The site posed a mixed chemical problem: aromatic and aliphatic side chains lay among acids and bases, beside a stretch of accessible backbone, so a binder had to cover nonpolar surface without leaving polar groups unsatisfied. The target was a DUF357 domain-containing protein from Methanoplanus, possibly one domain of it, and the starting design was a helical minibinder of 63 residues. None of these binders was made or assayed, and every structure and binding effect is a prediction.

Target sequence: MNPDSLGNFLEEKIISSRVAAVKGSYAERTALECKNMAESYLCDGRTFSRSGDDVNAAASFTYALGWLDAGRFIGFIEVDEKYFNESGDEIFITPGLDEHLNEKTGRYERMLTSALDSVKSGPDAESPMYKASEEIIRKAEYHLNSGEGFLNRNMTVNALAEYSYGYGWLDCGVRAGIIIILKNRGLFTV

Starting binder: MRRPKTAKDMRRERARILKELLKEGNEEELEDAREAPGSKGLTKEDFADFDDLTDEEIARLLR

A model of the two together, with the target as the first chain:
């Protein structure tokens, strides 16, 4: 698996996705914003790849995938459930990027850890959306831990992809209004 | 009822956050914010409408 295949996977999910919300509603606008975000990061990731920066390409693609899957989970986007790397196969990038990869992967681990410490569920416990907000946080925590597991196996690109994907879930939850930022606003896209 | 934000709108919102962090002097948070997924791909155009930034400050935010 490589960044081009991640980009193709992202593109197919964007094309097949559709808004699952009432026309004119707040949820429809949020779904459209989610799709606009994913499209923007597809373009950015391909620009990075063409300029030889597979590290930022992989991060951009997997971040956008996190947005789409979170949007599907929350219920305002209909898109296939398939995860980009269910087998856990190694992701390869262009040689010569090790220092860049290691710096960015370590930064994203720290940033995702800090982001998780900086948020809480927004809905009241009785709200239908409370469980969704808790699952958003759990997904980001899961992918933080999964990325650390990949790091321990020297699969550093896979770790970066996991951190970026989990980050996308958190940012989507914030955009959807079900995750509250308590501090460190600069870590989020709000 | 507001229109859906475009990618450009969301990039402008992100650029504003970076500007605010720069003005607060919070160097550690600014460095992480510049490298966050939401900040990759920003360009000089995303800062064009802020009249309280110099060209040097924009260059630092994009470094």
């Amino acid at each position: 698996m490589n960044p081009d295949s991640l980009g193709n996977f992202l593109e197919e999910k964007i094309i097949s996705s559709r808004v699952a919300a009432v026309k004119g509603s707040y949820a429809e606008r949020t779904a459209l914003e989610c799709k606009n975000m994913a499209e923007s990061y597809l373009c950015d990731g391909r620009t990075f790849s063409r300029s030889g920066d597979d590290v930022n390409a992989a991060a951009s693609f997997t971040y956008a995938l996190g947005w789409l899957d979170a949007g599907r989970f929350i219920g305002f986007i209909e898109v296939d459930e398939k995860y980009f790397n269910e087998s856990g196969d190694e992701i390869f990038i262009t040689p010569g990027l090790d220092e860049h990869l290691n710096e960015k992967t370590g930064r994203y681990e720290r940033m995702l850890t800090s982001a998780l410490d900086s948020v809480k569920s927004g809905p009241d416990a009785e709200s239908p959306m409370y469980k969704a907000s808790e699952e958003i946080i759990r997904k980001a925590e899961y992918h933080l831990n999964s990325g650390e597991g990949f790091l321990n196996r020297n699969m550093t690109v896979n770790a970066l992809a996991e951190y970026s994907y989990g980050y996308g879930w958190l940012d989507c939850g914030v955009r959807a209004g079900i995750i509250i930022i308590l501090k460190n606003r600069g870590l989020f896209t709000v | 009822m507001r229109r859906p934000k475009t990618a450009k709108d969301m990039r402008r919102e992100r650029a504003r956050i970076l500007k605010e962090l720069l003005k607060e002097g919070n160097e550690e948070e600014l460095e992480d914010a510049r490298e966050a997924p939401g900040s990759k791909g920003l360009t000089k155009e995303d800062f064009a409408d802020f009249d309280d930034l110099t060209d040097e400050e924009i260059a630092r935010l994009l470094r």

The first mutant combined I17L, D32L and K40L and was a better predicted binder than the start. In a binder loop, K40 had touched the target's F48 but sat near the like charge of its K104. Leucine shed that charge and nestled among the target's Y41, F48, N56 and S60, a plausible fit for an aromatic-lined patch. On binder helix 2, D32L traded salt bridges with the target's R107 and R110 for contact with its N184 and L187, while position 17 on helix 1 stayed peripheral. The credit could not be divided, and all three changes entered the current lead.

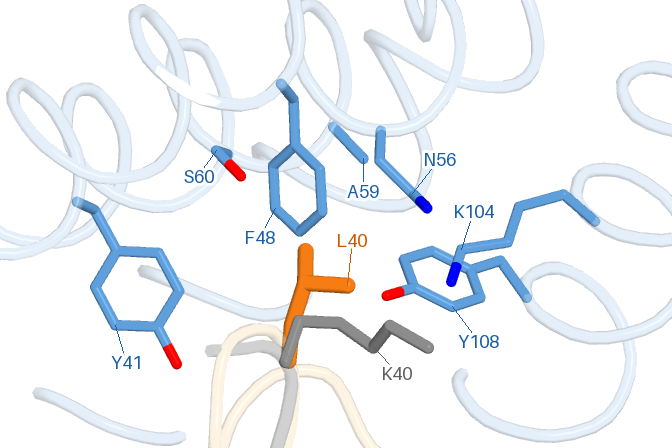
K40L near the target's Y41, F48, N56 and S60, with the old side chain gray, the new one orange and target residues blue. Each close-up shows one of several predicted models, with close polar atoms joined by dashes; the text counts only contacts that most of the models share.

K5N with T6S, both in the binder's N-terminal loop, gave a predicted loss. Asparagine kept the backbone hydrogen bonds to the target's E33 and N36 and removed a like charge near its R175, while position 6 still only grazed N36. These contacts did not explain the setback, and neither change was kept.

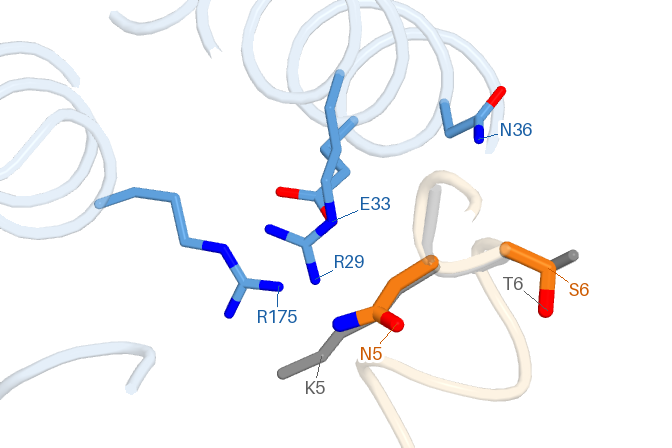
K5N and T6S near the target's E33, N36 and R175.

The predicted effect of M10A and E20V, on helix 1, was negative. Alanine still reached the target's N36 and M37, and valine merely brushed its R185. However, the binder's P4 lost the target's L32, and its K5 lost the target's E33. A smaller residue at 10 may have let the neighboring loop shift, and the pair was dropped.

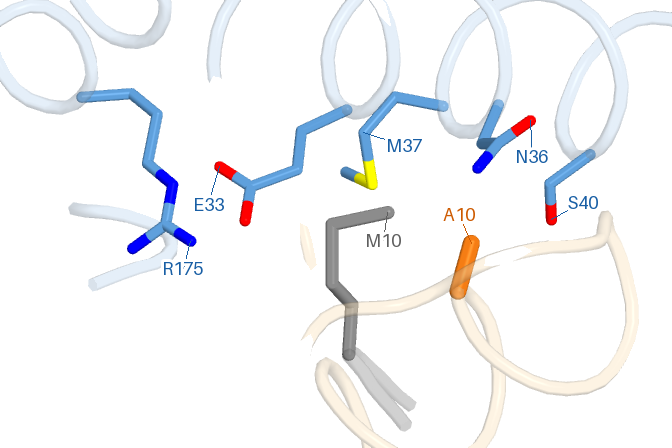
M10A near the target's N36 and M37.

Pairing A7I with R14H on the same helix made a much poorer predicted binder. Isoleucine added contact with the target's M37 and S40, but histidine only rested against its G186, whereas arginine had hydrogen-bonded to the backbone of G186 and F188. Arginine's reach and multiple donors suit backbone carbonyls, so losing them was the likelier cause. The current lead stood.

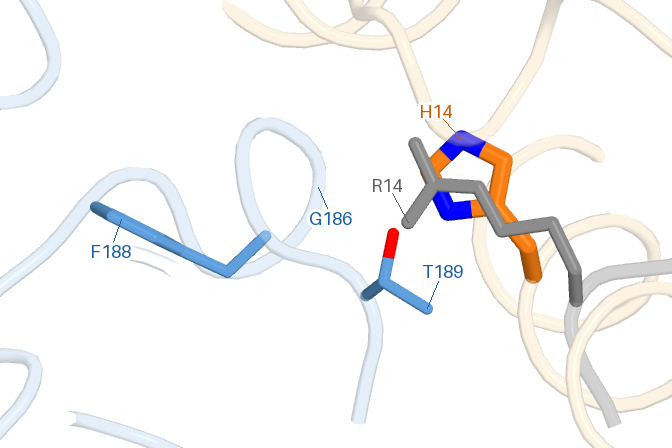
R14H near the target's G186, F188 and T189.

A mutant carrying K5T and M10F was inferior by the score and was set aside. Threonine held the backbone hydrogen bond to the target's N36 but let go of its E33. Phenylalanine touched only the target's M37, where methionine had also reached N36. Either thinning of the interface could have mattered.

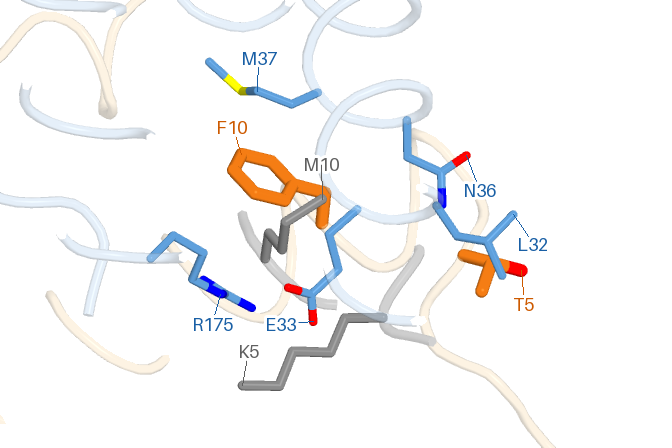
M10F and K5T near the target's E33, N36 and M37.

M10F was next combined with L61F, for a predicted gain. With the binder's K5 in place, the ring lay against the target's E33, M37 and T189, and K5 itself picked up contact with the target's R175. Position 61, on helix 4, had no lasting target contact before or after. The ring's fit apparently depended on its context, although an indirect contribution from F61 remained possible. Both changes joined the current lead.

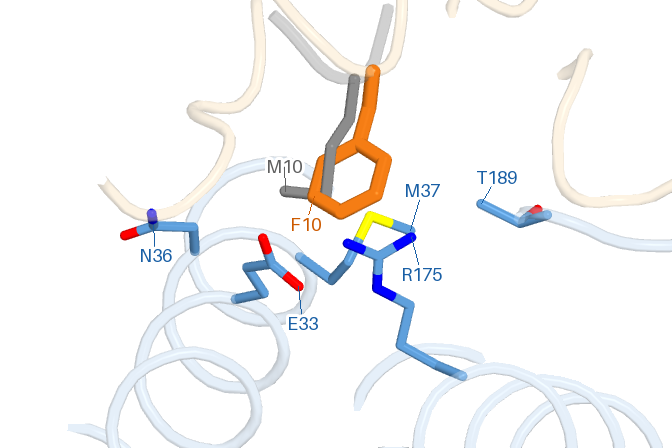
M10F near the target's E33, M37 and T189.

E35D and L40K together brought a large predicted loss. On helix 2, the shorter aspartate formed a salt bridge with the target's R107 but no longer reached its M111. Lysine gave up all of leucine's contacts around the target's Y41 and F48 and lay near its K104 and R107. Vacating that patch and adding repulsion probably outweighed the new ion pair, and the mutant was discarded.

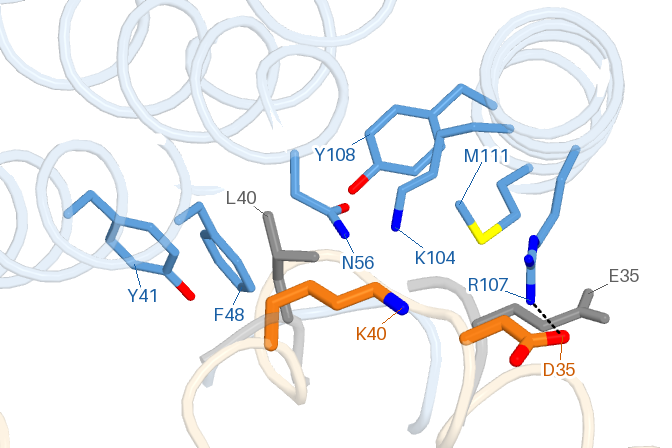
L40K and E35D near the target's Y41, F48, K104, R107 and M111.

With E29D and L40Y, the design was expected to be a much weaker binder. The binder's E29, on helix 2, had hydrogen-bonded to the backbone of the target's R185 and G186; aspartate, one methylene shorter, only skimmed N184. Tyrosine gained a hydrogen bond to the target's Y108 and contact with its K104, but lost F48 and N56. Lost reach at 29 or excess bulk at 40 could have been responsible, so both stayed as they were.

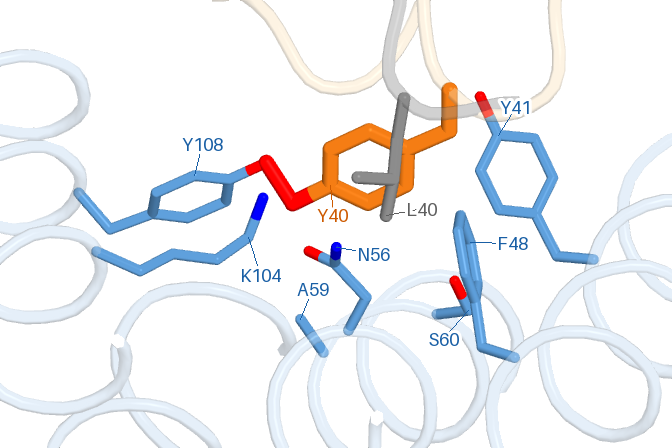
L40Y near the target's Y41, F48, K104 and Y108.

A7L, L17F, A33E and L40D had a strongly negative predicted effect and were rejected. The binder could not be placed reliably, so its new contacts were unknown. Binder positions 7 and 17 had been marginal, but its A33, on helix 2, had sat against the target's G186, and its L40 among the aromatics. A carboxylate at either position may have been costly to bury.

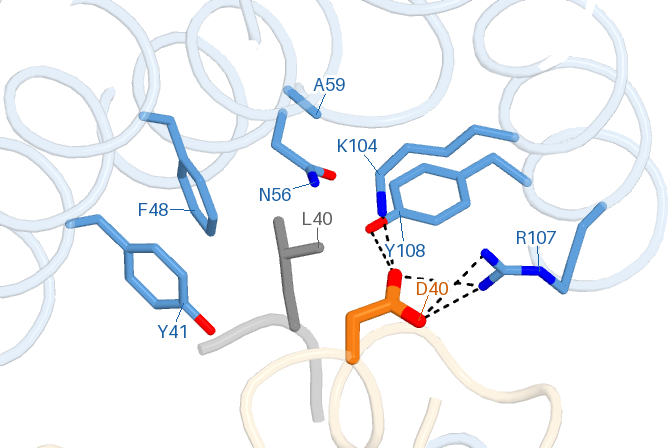
L40D near the target's Y41, F48 and N56.

The combination of R3Y, K5W and L17D yielded a poorer predicted binder. Tryptophan preserved the backbone hydrogen bonds to the target's E33 and N36 and extended to its V190, while binder residues 3 and 17 made only glancing contact. The interface offered no clear reason for the loss, and the current lead was unchanged.

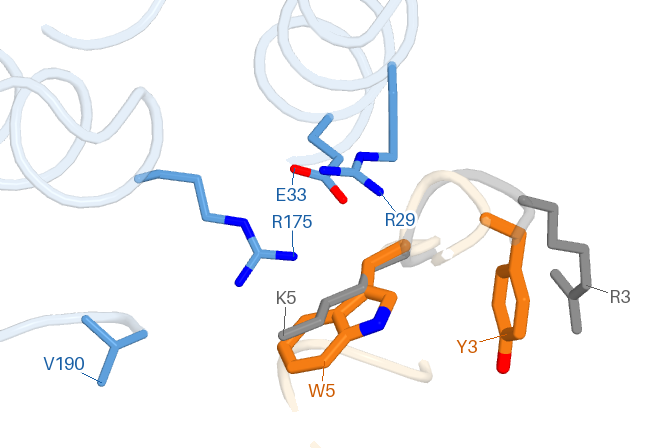
K5W and R3Y near the target's R29, E33, R175 and V190.

R3Q, R11H, L32W and G38F made a mutant that was far inferior by the score, with no dependable binding geometry, and it went no further. It removed the binder's R11, which had paired from helix 1 with the target's D44. It also put large rings in place of the binder's L32, beside the target's N184 and L187, and its loop residue G38, near the target's Y41 and Y63. Crowding and a lost salt bridge were both plausible causes.

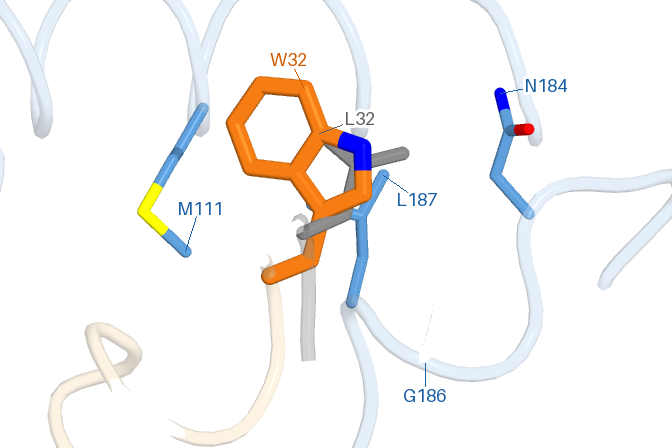
L32W near the target's M111, N184 and L187.

K23E, E27L, D55E and R60Y, spread over helices 1, 2 and 4, produced a design expected to be a stronger binder. None of these positions held a persistent target contact in either form. Elsewhere, the binder's F10 gained the target's R175, and its E35 formed a salt bridge with the target's R110 while approaching the like charge of E103. The effect was presumably indirect, perhaps through helix packing, and the set was adopted into the current lead.

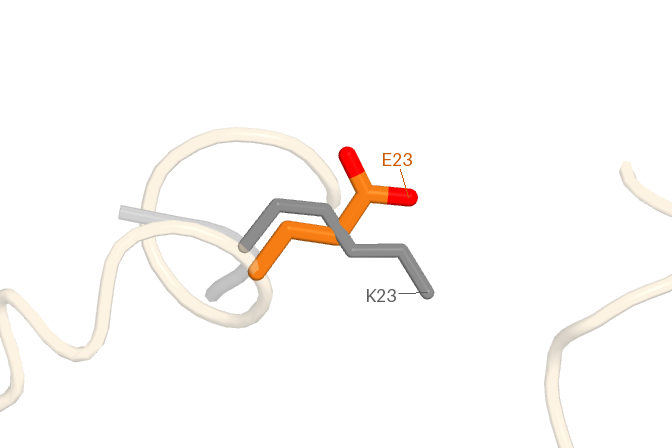
K23E, with no target residue close enough to be drawn.

For E29P, A33Q and G38N, the predicted loss was large and the binding mode uncertain. Proline could not reproduce the binder's E29 hydrogen bonds to the target's R185 and G186, and may have distorted helix 2. The other changes enlarged small binder residues: A33 against the target's G186, and G38, whose backbone had bonded to the target's Y41. None was retained.

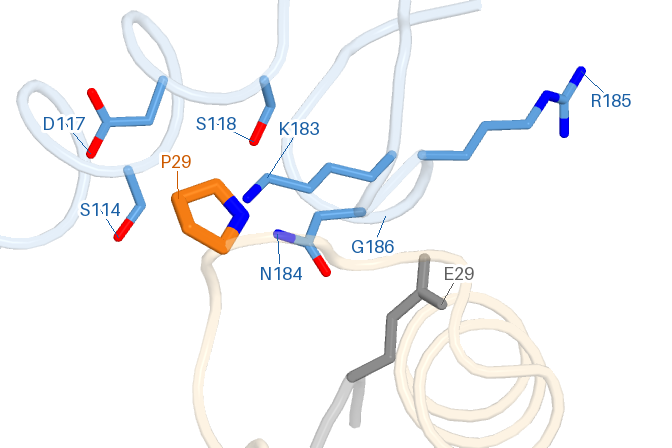
E29P, laid onto the earlier design's pose, near the target's N184, R185 and G186.

Introducing R14Q, L32F and P37M gave a far poorer predicted binder that lacked a trustworthy pose and was not pursued. The mutant replaced the binder's backbone-binding arginine and put a ring where leucine had fitted among the target's M111, N184 and L187. The binder's P37 had lain against the target's Y63, Y108 and Y167. Proline both stacks well on aromatic rings and stiffens a loop, which flexible methionine may have failed to match.

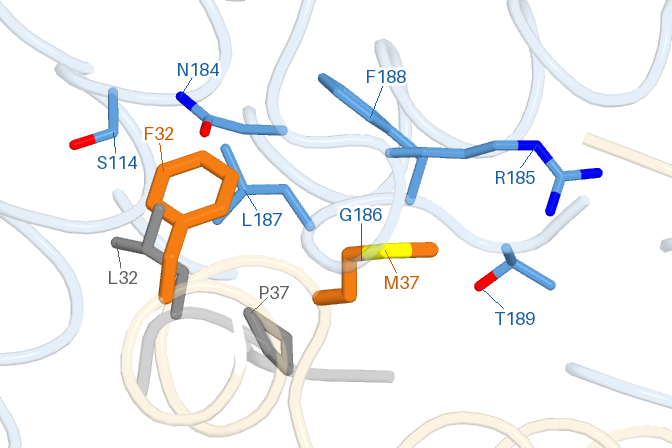
P37M and L32F, laid onto the earlier design's pose, with the target's N184, G186, L187 and F188.

The predicted effect of A7K, L17N and E35K was sharply negative. The binder's K7 touched the target's S40, and its N17 hydrogen-bonded to the backbone of the target's V190. Lysine at 35, however, lost the target's M111 and the salt bridge to R110, and placed a positive charge beside R107 despite a backbone hydrogen bond there. Charge reversal was the most evident liability, and the current lead held.

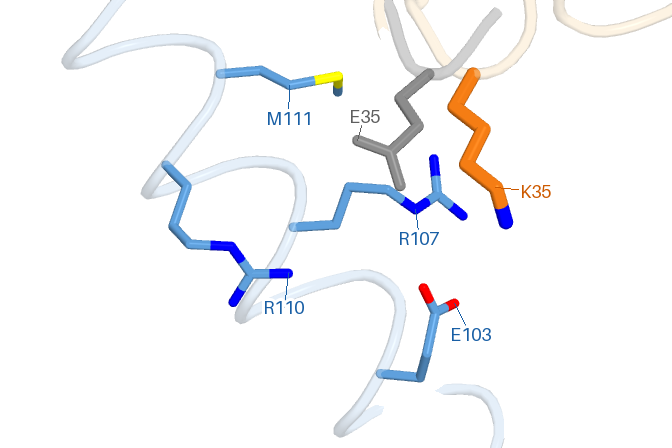
E35K near the target's E103, R107, R110 and M111.

T6I, F10W, R14G and R34P together were expected to make a much weaker binder, and no credible complex emerged. Glycine removed the side chain that had bonded to the target's G186 and F188, and tryptophan may have overfilled the space by its M37 and T189. Glycine and proline could also have destabilized helices 1 and 2. These changes were abandoned.

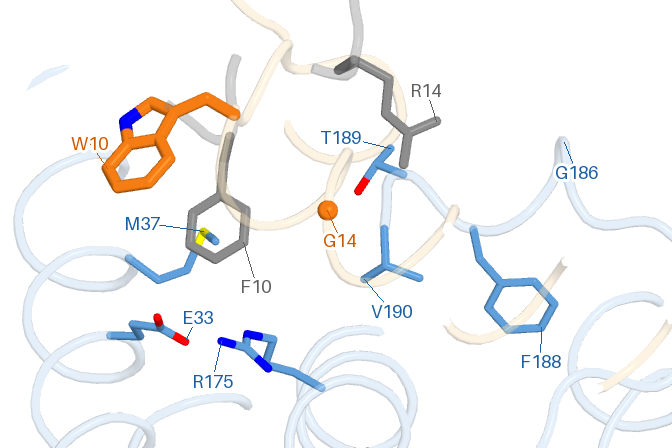
F10W and R14G near the target's M37, G186, F188 and T189.

M1V, R14M, E29W and R34K proved far inferior by the score, again without a reliable placement, and were left out. The binder's M1 had only grazed the target's R29, and R34K kept a positive charge that had been near the target's R107. More probably, the damage came from replacing both R14 and E29, the binder side chains that had gripped the target's backbone around G186.

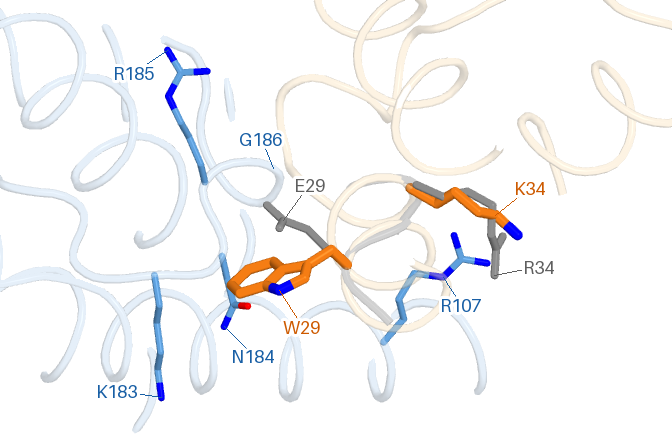
E29W and R34K, laid onto the earlier design's pose, near the target's R107, R185 and G186.

The best design was therefore the twelfth mutant, a far better predicted binder than the start, with a confidently modelled interface. It carried M10F, I17L, K23E, E27L, D32L, K40L, D55E, R60Y and L61F.

Final binder: MRRPKTAKDFRRERARLLKELLEEGNLEELELAREAPGSLGLTKEDFADFDDLTEEEIAYFLR

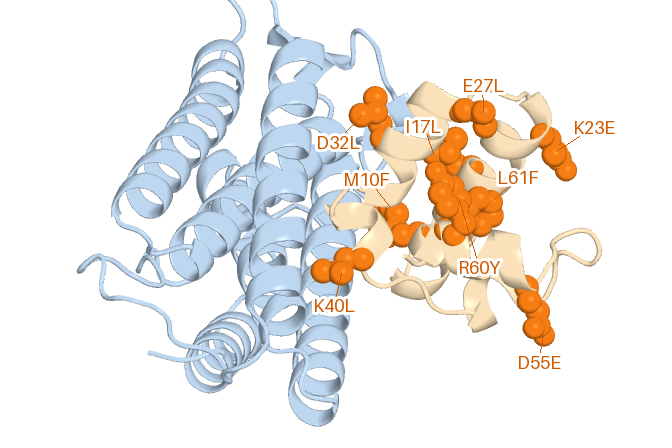
The final complex, with the target pale blue, the binder pale orange and side chains that differ from the start as orange spheres.

Because changes always came in groups, the preferences at single positions remained inferences. The predictions favored long polar side chains for the target's backbone from R185 to F188: arginine at binder position 14 and glutamate at 29. For its nonpolar surface they favored leucine at 40 against Y41 and F48, proline at 37 among the tyrosines, leucine at 32 beside L187, and phenylalanine at 10 over M37, in the company of the binder's K5 and F61. Glutamate suited position 35, where it reached the target's M111 and R110, and the binder's R11 supplied a polar contact near the target's S40 and D44. The features to avoid were those seen in the large predicted losses: replacement of R14 or E29, charge or tyrosine at 40, a shorter or positive side chain at 35, aromatic bulk at 32, and anything larger than alanine at 33 or glycine at 38.